This handout follows one small designed protein, the binder, as it is altered a swap or two at a time against a single target, the endoribonuclease Nob1 from Euryarchaeota. Nob1 is best known for helping to mature the RNA of the small ribosomal subunit, and the sequence used here may be only one domain of it.

Target sequence: MTLVLDASAFFAEIPLDGPIATTPSVVAELSDTHAKCRFEVLSAAGLRVREPREEDLSRVDAAALRTGDAGVLSGTDRDILALALELSAVLVTDDFAVQNVAHRLGIETRSIRQRPARPIRWRYRCSGCGRYWKEPGDCPICGAPIKRKLK

Starting binder sequence: MRMIIKAFKVLLRYLEGELGRELVELVYKEAALLLKGIGVKDFKSKSDYEKLQKLFLKYTDSYKAYMKDKSDKNFENVVDSFREFVEYLKRFQ

The binder has 93 residues, with three helices joined by loops. At the outset it has no settled place on the target: the modelled complex is too uncertain to say which residues touch. Both the structures and the verdicts on binding are computed, by a model that scores predicted interfaces, and nothing here is measured. Each mutant is compared with the baseline, meaning the best design so far. A mutant predicted to be better becomes the new baseline; otherwise the baseline stays as it is. Try to answer each question before reading on.

Q: The first mutant carries two swaps, M3R in the binder's helix 1 and E30Q in its helix 2. With no reliable pose, the old contacts of M3 and E30 are unknown. Is M3R with E30Q a gain-of-affinity substitution?

A: Yes, predicted affinity improves by a large margin, and this mutant becomes the baseline. The binder now has a defined pose. Its R3 lies against target A45 and G46, while its Q30 rests on target R38 and hydrogen-bonds to it. Glutamine's polar side chain suits that partner, but the swaps arrive together, so neither can claim the gain.

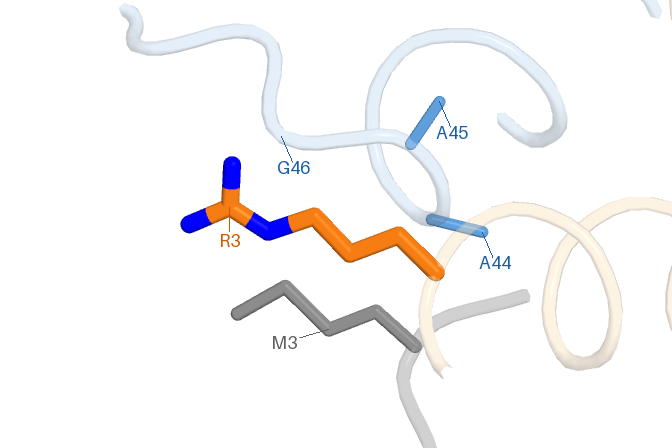
Close-up of M3R, with the old side chain in gray, the new one in orange and target residues A44, A45 and G46 in blue. The close-ups each come from a single predicted structure, whose polar contacts are dashed; the description keeps to bonds found in a majority of the models.

Q: The next mutant combines R3S and R13Y, both in helix 1. In the baseline, binder R3 covers target A45 and G46, and binder R13 forms a salt bridge with target E40. Does this pair weaken the interaction between the binder and the target?

A: Yes, it is predicted to weaken the interaction severely, and the baseline stays. The pose is no longer reliable, so no new contacts can be read. Neither serine nor tyrosine carries arginine's positive charge, so the bond to E40 cannot be kept, though the pair doesn't show which loss matters more.

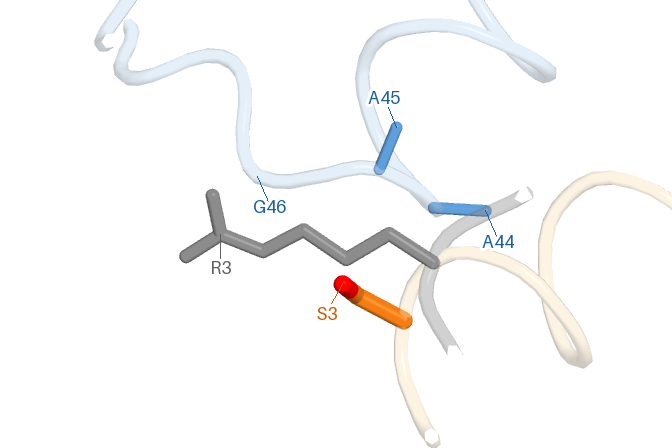
Close-up of R3S, with target residues A44, A45 and G46.

Q: Now R13N is tried alone. Binder R13 still holds its salt bridge with target E40. Is R13N harmful or helpful to the complex with the target?

A: Harmful, by a plain margin in the prediction, so R13 is kept. The pose shifts, and N13 has no lasting contact with the target. Asparagine is shorter than arginine and uncharged, so the likely cause is the lost attraction to E40. With only one swap, this is clearer evidence for R13 than the previous mutant gave.

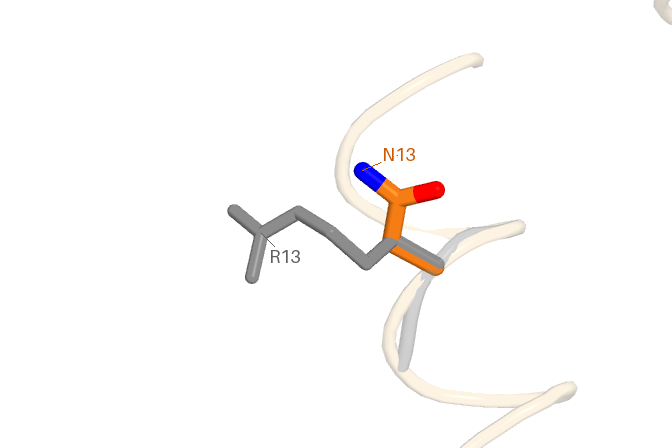
Close-up of R13N, with the old binder laid onto the new pose and no target residue near enough to be drawn.

Q: This mutant joins L33T and K36L, both in helix 2. Binder L33 sits against target E13, and binder K36 makes a salt bridge with that same E13. Is the pair a gain-of-affinity substitution?

A: No, predicted affinity is essentially unchanged, and the baseline stays. The binder takes up a different pose, in which T33 has no stable contact and L36 lies against target V41. A greasy contact with V41 may make up for the lost charge pairing, but with the whole pose altered, that is only a guess.

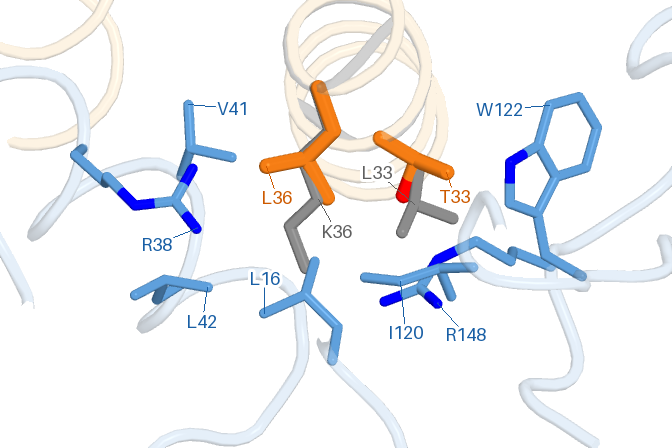
Close-up of K36L and L33T, with the old binder laid onto the new pose and target residues including R38, V41 and W122.

Q: Two swaps again: R3H in helix 1 and L34I in helix 2. Binder R3 covers target A45 and G46, and binder L34 rests on target V41. Does this mutant weaken the interaction between the binder and the target?

A: Yes, the predicted interaction is far weaker, and the baseline stays. No dependable pose remains to show what H3 or I34 would touch. Histidine is shorter than arginine and may cover A45 and G46 less well, but L34I changes at the same time, so the blame can't be divided.

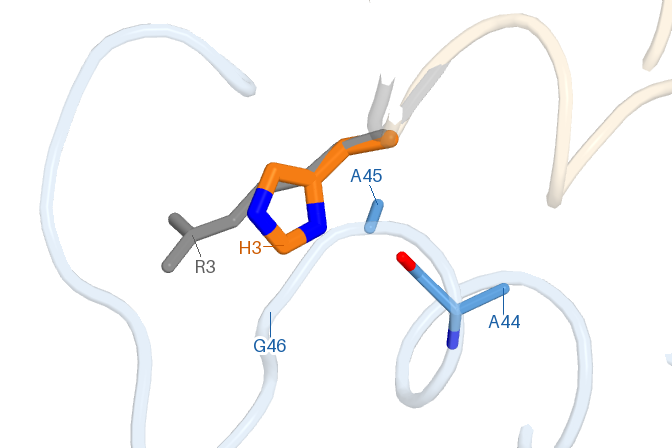
Close-up of R3H, with the mutant laid onto the earlier design's pose and target residues A44, A45 and G46.

Q: Y59F sits in helix 3 and removes a single hydroxyl group. Binder Y59 has no stable contact with the target. Is Y59F harmful or helpful to the complex with the target?

A: Neither; it is predicted to be roughly neutral, and Y59 stays in the baseline. F59 doesn't touch the target either. Since the two side chains are nearly the same size and neither takes part in the interface, little change is to be expected.

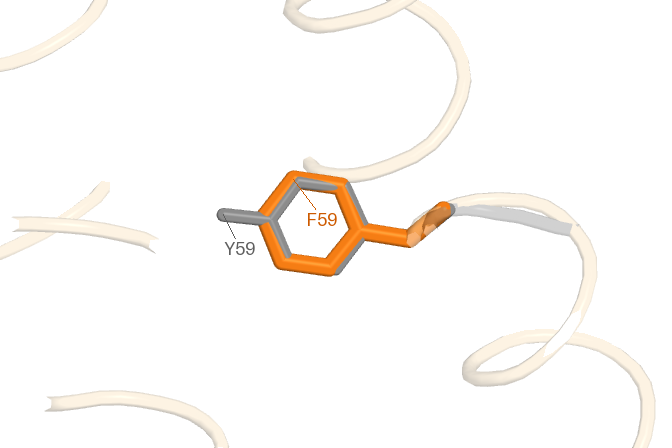
Close-up of Y59F, with the old binder laid onto the new pose and no target residue near enough to be drawn.

Q: The next mutant pairs Y14A in helix 1 with L26V in helix 2. Binder Y14 lies over target C37 and E40 and hydrogen-bonds to E40, while binder L26 touches target F11, H34 and C37. Is this a gain-of-affinity substitution?

A: No, it greatly reduces predicted affinity, and the baseline stays. The pose is lost, so the new contacts are unknown. Alanine has neither the aromatic ring nor the hydroxyl of tyrosine, which probably costs the contacts around E40. Valine is also smaller than leucine, and the two effects can't be separated here.

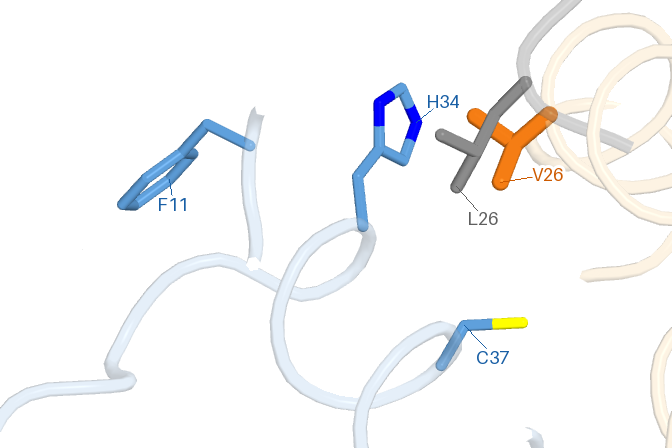
Close-up of L26V, with target residues F11, H34 and C37.

Q: Position 26 returns, this time alone, as L26Q. Binder L26 still touches target F11, H34 and C37. Does L26Q weaken the interaction between the binder and the target?

A: No, the interaction is predicted to tighten by a large margin, and L26Q joins the baseline. In a shifted pose, Q26 rests on target E13 and H34 and hydrogen-bonds to H34. Around it, binder K29 now meets E13, Q30 reaches V41 and L33 reaches P15, while K36 gives up its salt bridge with E13. Glutamine can hydrogen-bond where leucine cannot, which probably suits this polar spot better.

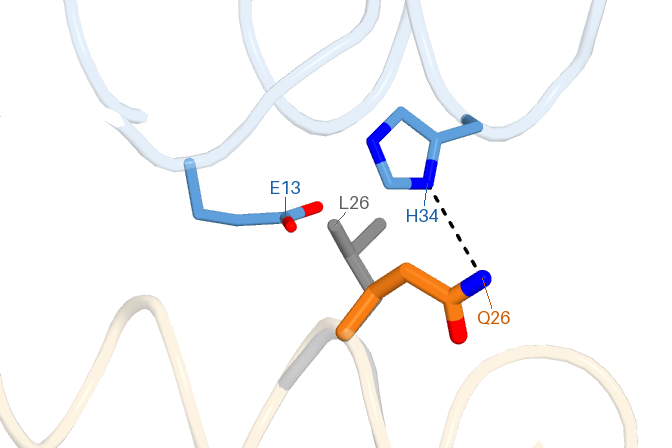
Close-up of L26Q, with the old binder laid onto the new pose and target residues E13 and H34.

Q: This mutant has K29A in helix 2 and I38T in the loop that follows. Binder K29 lies against target E13; binder I38 has no stable contact. Is the pair harmful or helpful to the complex with the target?

A: Neither; the prediction is about level, and the baseline keeps K29 and I38. The pose moves, yet A29 still rests on E13, and T38 remains off the target. The lysine was not in a salt bridge, so losing its charge may cost little.

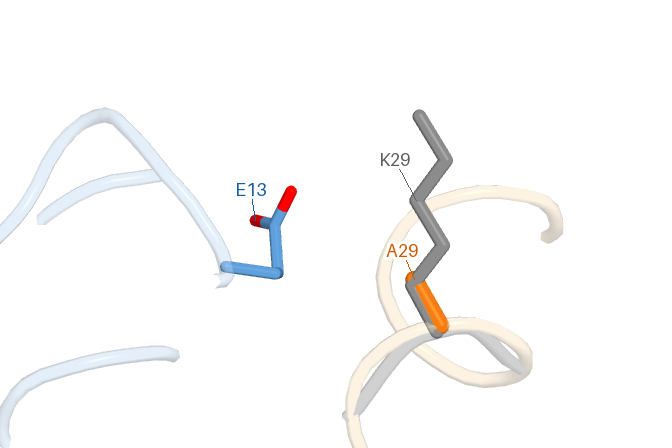
Close-up of K29A, with target residue E13.

Q: L11M, in helix 1, trades one greasy side chain for another. Binder L11 sits against target V41. Is L11M a gain-of-affinity substitution?

A: No, it reduces predicted affinity by a plain margin, and L11 is kept. M11 still touches V41, but the pose shifts. Binder L23 gains target C37, and L57 and T60 gain target W122, while Q30 loses its hydrogen bond to R38 and L33 loses P15. The losses in helix 2 may outweigh the gains, though the contacts alone don't settle it.

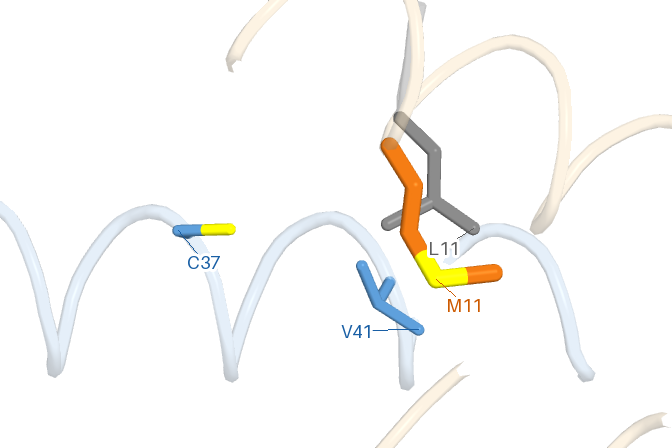
Close-up of L11M, with target residues C37 and V41.

Q: Next come L33G in helix 2 and Y49W in helix 3. Binder L33 lies against target E13 and P15, and binder Y49 has no stable contact. Does this mutant weaken the interaction between the binder and the target?

A: Yes, the predicted interaction is much weaker, and the baseline stays. The pose shifts, G33 makes no lasting contact, and W49 only grazes target H34. Glycine has no side chain with which to replace leucine's contacts, a likely part of the loss, although Y49W is not tested separately.

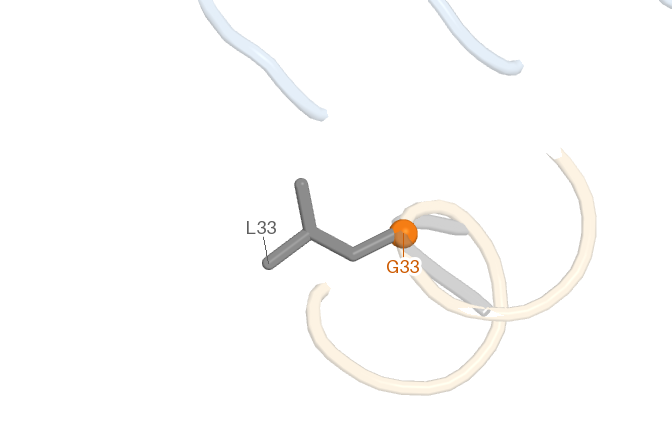
Close-up of L33G, with the old binder laid onto the new pose and no target residue near enough to be drawn.

Q: Here Y14W in helix 1 comes with L19T in the loop between helices 1 and 2. Binder Y14 covers target C37 and E40 and hydrogen-bonds to E40; binder L19 rests on target T33. Is the pair harmful or helpful to the complex with the target?

A: Harmful, plainly so in the prediction, and the baseline stays. Yet W14 keeps the hydrogen bond to E40 and touches T33, K36, C37 and E40, and T19 still meets T33. Elsewhere, K29 loses E13 and L33 loses P15 as the pose shifts. Perhaps the bulkier tryptophan disturbs the fit of helix 2, but either swap could be responsible.

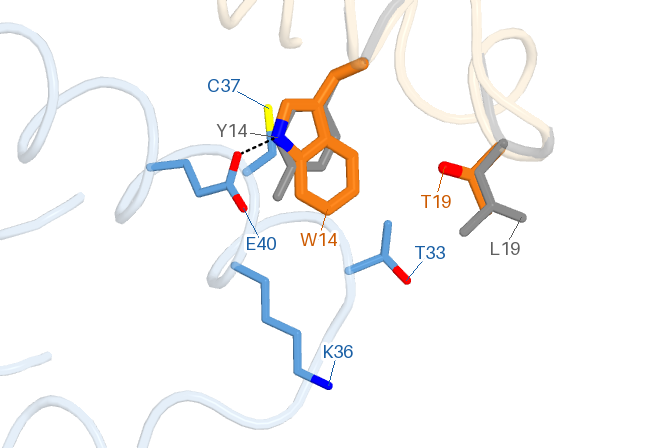
Close-up of Y14W and L19T, with the old binder laid onto the new pose and target residues T33, K36, C37 and E40.

Q: This mutant combines K9E in helix 1 with L23M in helix 2. Binder K9 has no stable contact, and binder L23 sits against target T33. Is the pair a gain-of-affinity substitution?

A: Yes, predicted affinity improves by a plain margin, and both swaps enter the baseline. E9 still touches nothing on the target. M23 covers T33, H34 and C37, and nearby Q26 gains a hydrogen bond to target E13. Methionine's long, flexible side chain may explain the wider contact, but K9E can't be ruled out as a contributor.

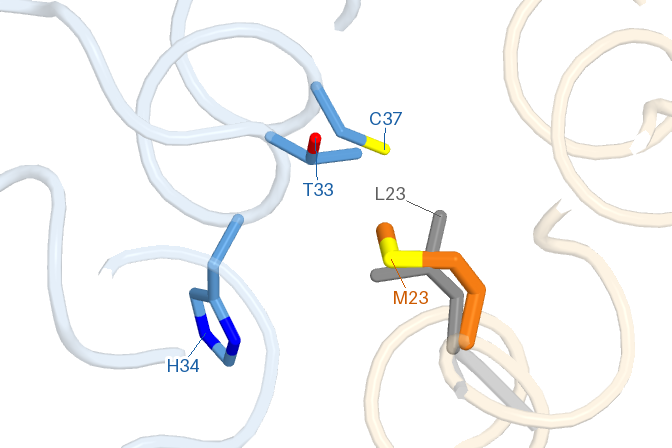
Close-up of L23M, with the old binder laid onto the new pose and target residues T33, H34 and C37.

Q: Positions 14 and 19 change together again, as Y14P and L19A. Binder Y14 now touches target T33, C37 and E40 and hydrogen-bonds to E40, while binder L19 rests on T33. Does this mutant weaken the interaction between the binder and the target?

A: Yes, the interaction is predicted to be far weaker, and the baseline stays. No trustworthy pose is left. Proline tends to disrupt a helix and also lacks tyrosine's ring and hydroxyl, so it is a likely culprit, with L19A possibly adding to the damage.

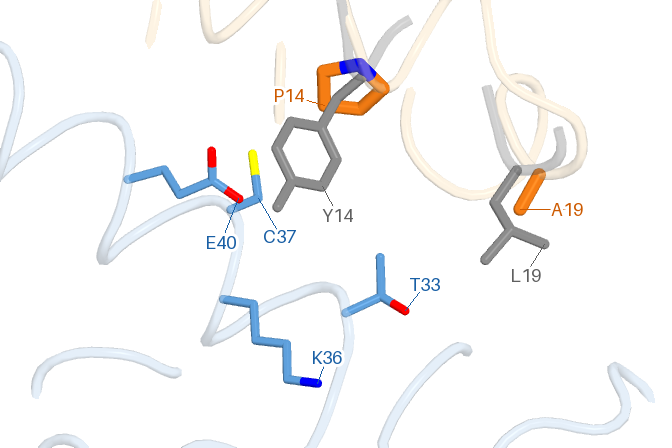
Close-up of Y14P and L19A, with the mutant laid onto the earlier design's pose and target residues T33, K36, C37 and E40.

Q: R3K joins L34I, which was seen earlier beside R3H. Binder R3 covers target A45 and G46, and binder L34 rests on target V41. Is this pair harmful or helpful to the complex with the target?

A: Harmful, by a plain margin in the prediction, so R3 and L34 are kept. K3 still meets A45 but not G46, I34 has only a marginal hold on V41, and Q26 loses its hydrogen bond to E13. Lysine keeps the positive charge, so charge alone doesn't seem to be enough here.

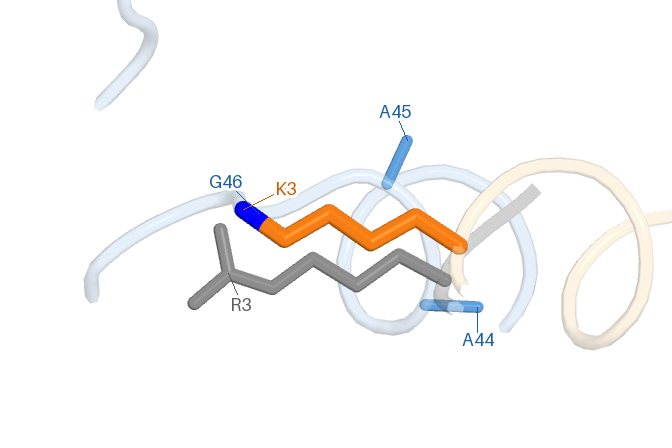
Close-up of R3K, with target residues A44, A45 and G46.

Q: Now V10A in helix 1 is paired with K29R in helix 2. Binder V10 touches target E40 and V41, and binder K29 lies against target E13. Is the pair a gain-of-affinity substitution?

A: No, it reduces predicted affinity severely, and the baseline stays. R29 does form a salt bridge with E13, but A10 keeps only E40, Q26 loses its contacts with E13, and L33 loses P15 in a shifted pose. Alanine is smaller than valine, which fits the loss of V41. The new salt bridge evidently doesn't make up the difference.

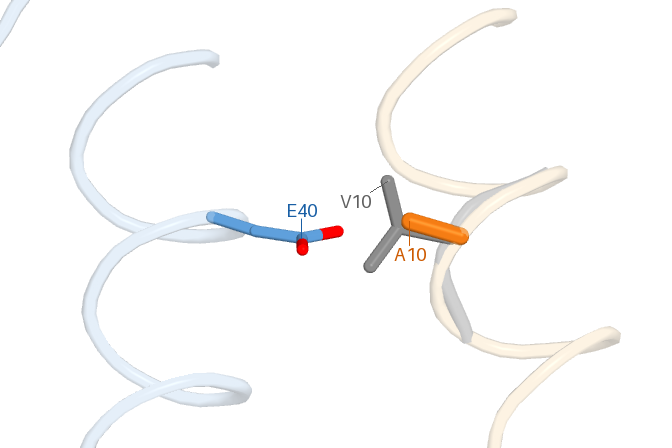
Close-up of V10A, with the old binder laid onto the new pose and target residue E40.

Q: L12E in helix 1 and S45L in the loop before helix 3 both alter residues with no stable target contact. Does this mutant weaken the interaction between the binder and the target?

A: No, the predicted interaction is essentially unaffected, and the baseline stays. Neither E12 nor L45 reaches the target. Even a switch from greasy to charged appears to matter little to binding when the side chain lies outside the interface.

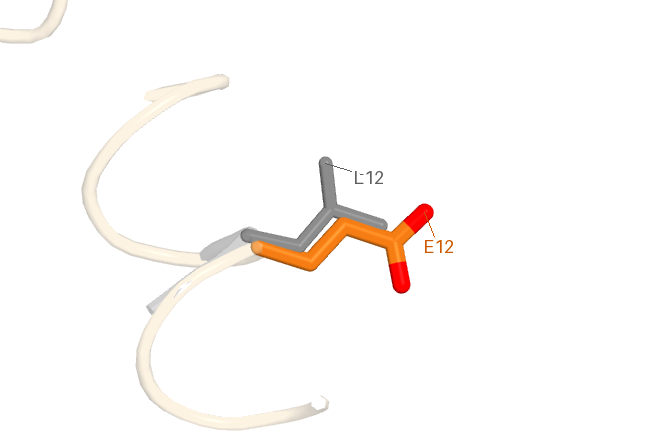
Close-up of L12E, with no target residue near enough to be drawn.

Q: R21K, near the start of helix 2, swaps one positive side chain for another. Binder R21 has no stable target contact. Is R21K harmful or helpful to the complex with the target?

A: Neither; it is predicted to be roughly neutral, and R21 stays. K21 makes no stable contact either, and the charge is the same, so there is little reason for binding to change.

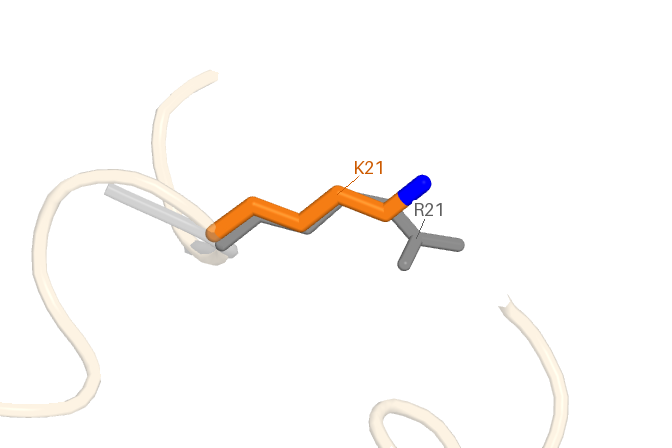
Close-up of R21K, with no target residue near enough to be drawn.

The best design overall is therefore the baseline set by K9E with L23M, which also carries M3R, E30Q and L26Q. It is predicted to bind far better than the start, and its modelled pose is a confident one.

Final binder sequence: MRRIIKAFEVLLRYLEGELGREMVEQVYKQAALLLKGIGVKDFKSKSDYEKLQKLFLKYTDSYKAYMKDKSDKNFENVVDSFREFVEYLKRFQ

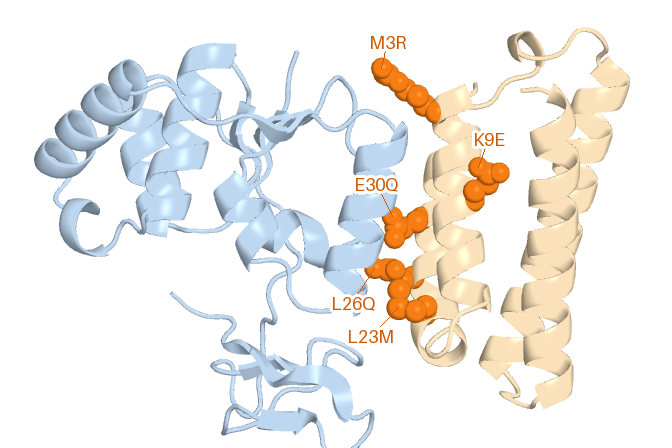
The whole final complex, with the target in pale blue, the binder in pale orange and the side chains that differ from the start as orange spheres.

What does this target want from a binder? The predictions favor two helices working together against the target's stretch from T33 to G46 and its loop around E13 and P15.

On helix 1, the clearest need is a positive, long side chain at position 13 to pair with target E40: R13N fails on its own. Position 14 favors tyrosine, whose ring and hydroxyl serve C37 and E40; alanine, tryptophan and proline all do worse, though always alongside another swap. Position 3 favors arginine over A45 and G46, with the same caution about serine, histidine and lysine. Leucine at 11 is preferred to methionine, and valine at 10 probably to alanine, both facing V41.

On helix 2, position 26 wants a polar side chain that can hydrogen-bond, and glutamine clearly beats leucine there. Glutamine at 30 and methionine at 23 look favorable, but each came in with a partner. Leucine at 33 seems worth keeping, since glycine accompanied a heavy loss, although threonine was tolerated beside K36L in an earlier pose. Leucine at 34 is also the safer choice over isoleucine. Position 29 is more forgiving: alanine came through without penalty, and arginine's salt bridge brought no visible benefit.

The things to avoid, then, are losing the charge opposite E40, trimming the side chains that fill the interface, and putting proline into helix 1. It is also unwise to judge a swap by its own contacts alone, because several mutants kept or gained a local contact and were still predicted to bind less well.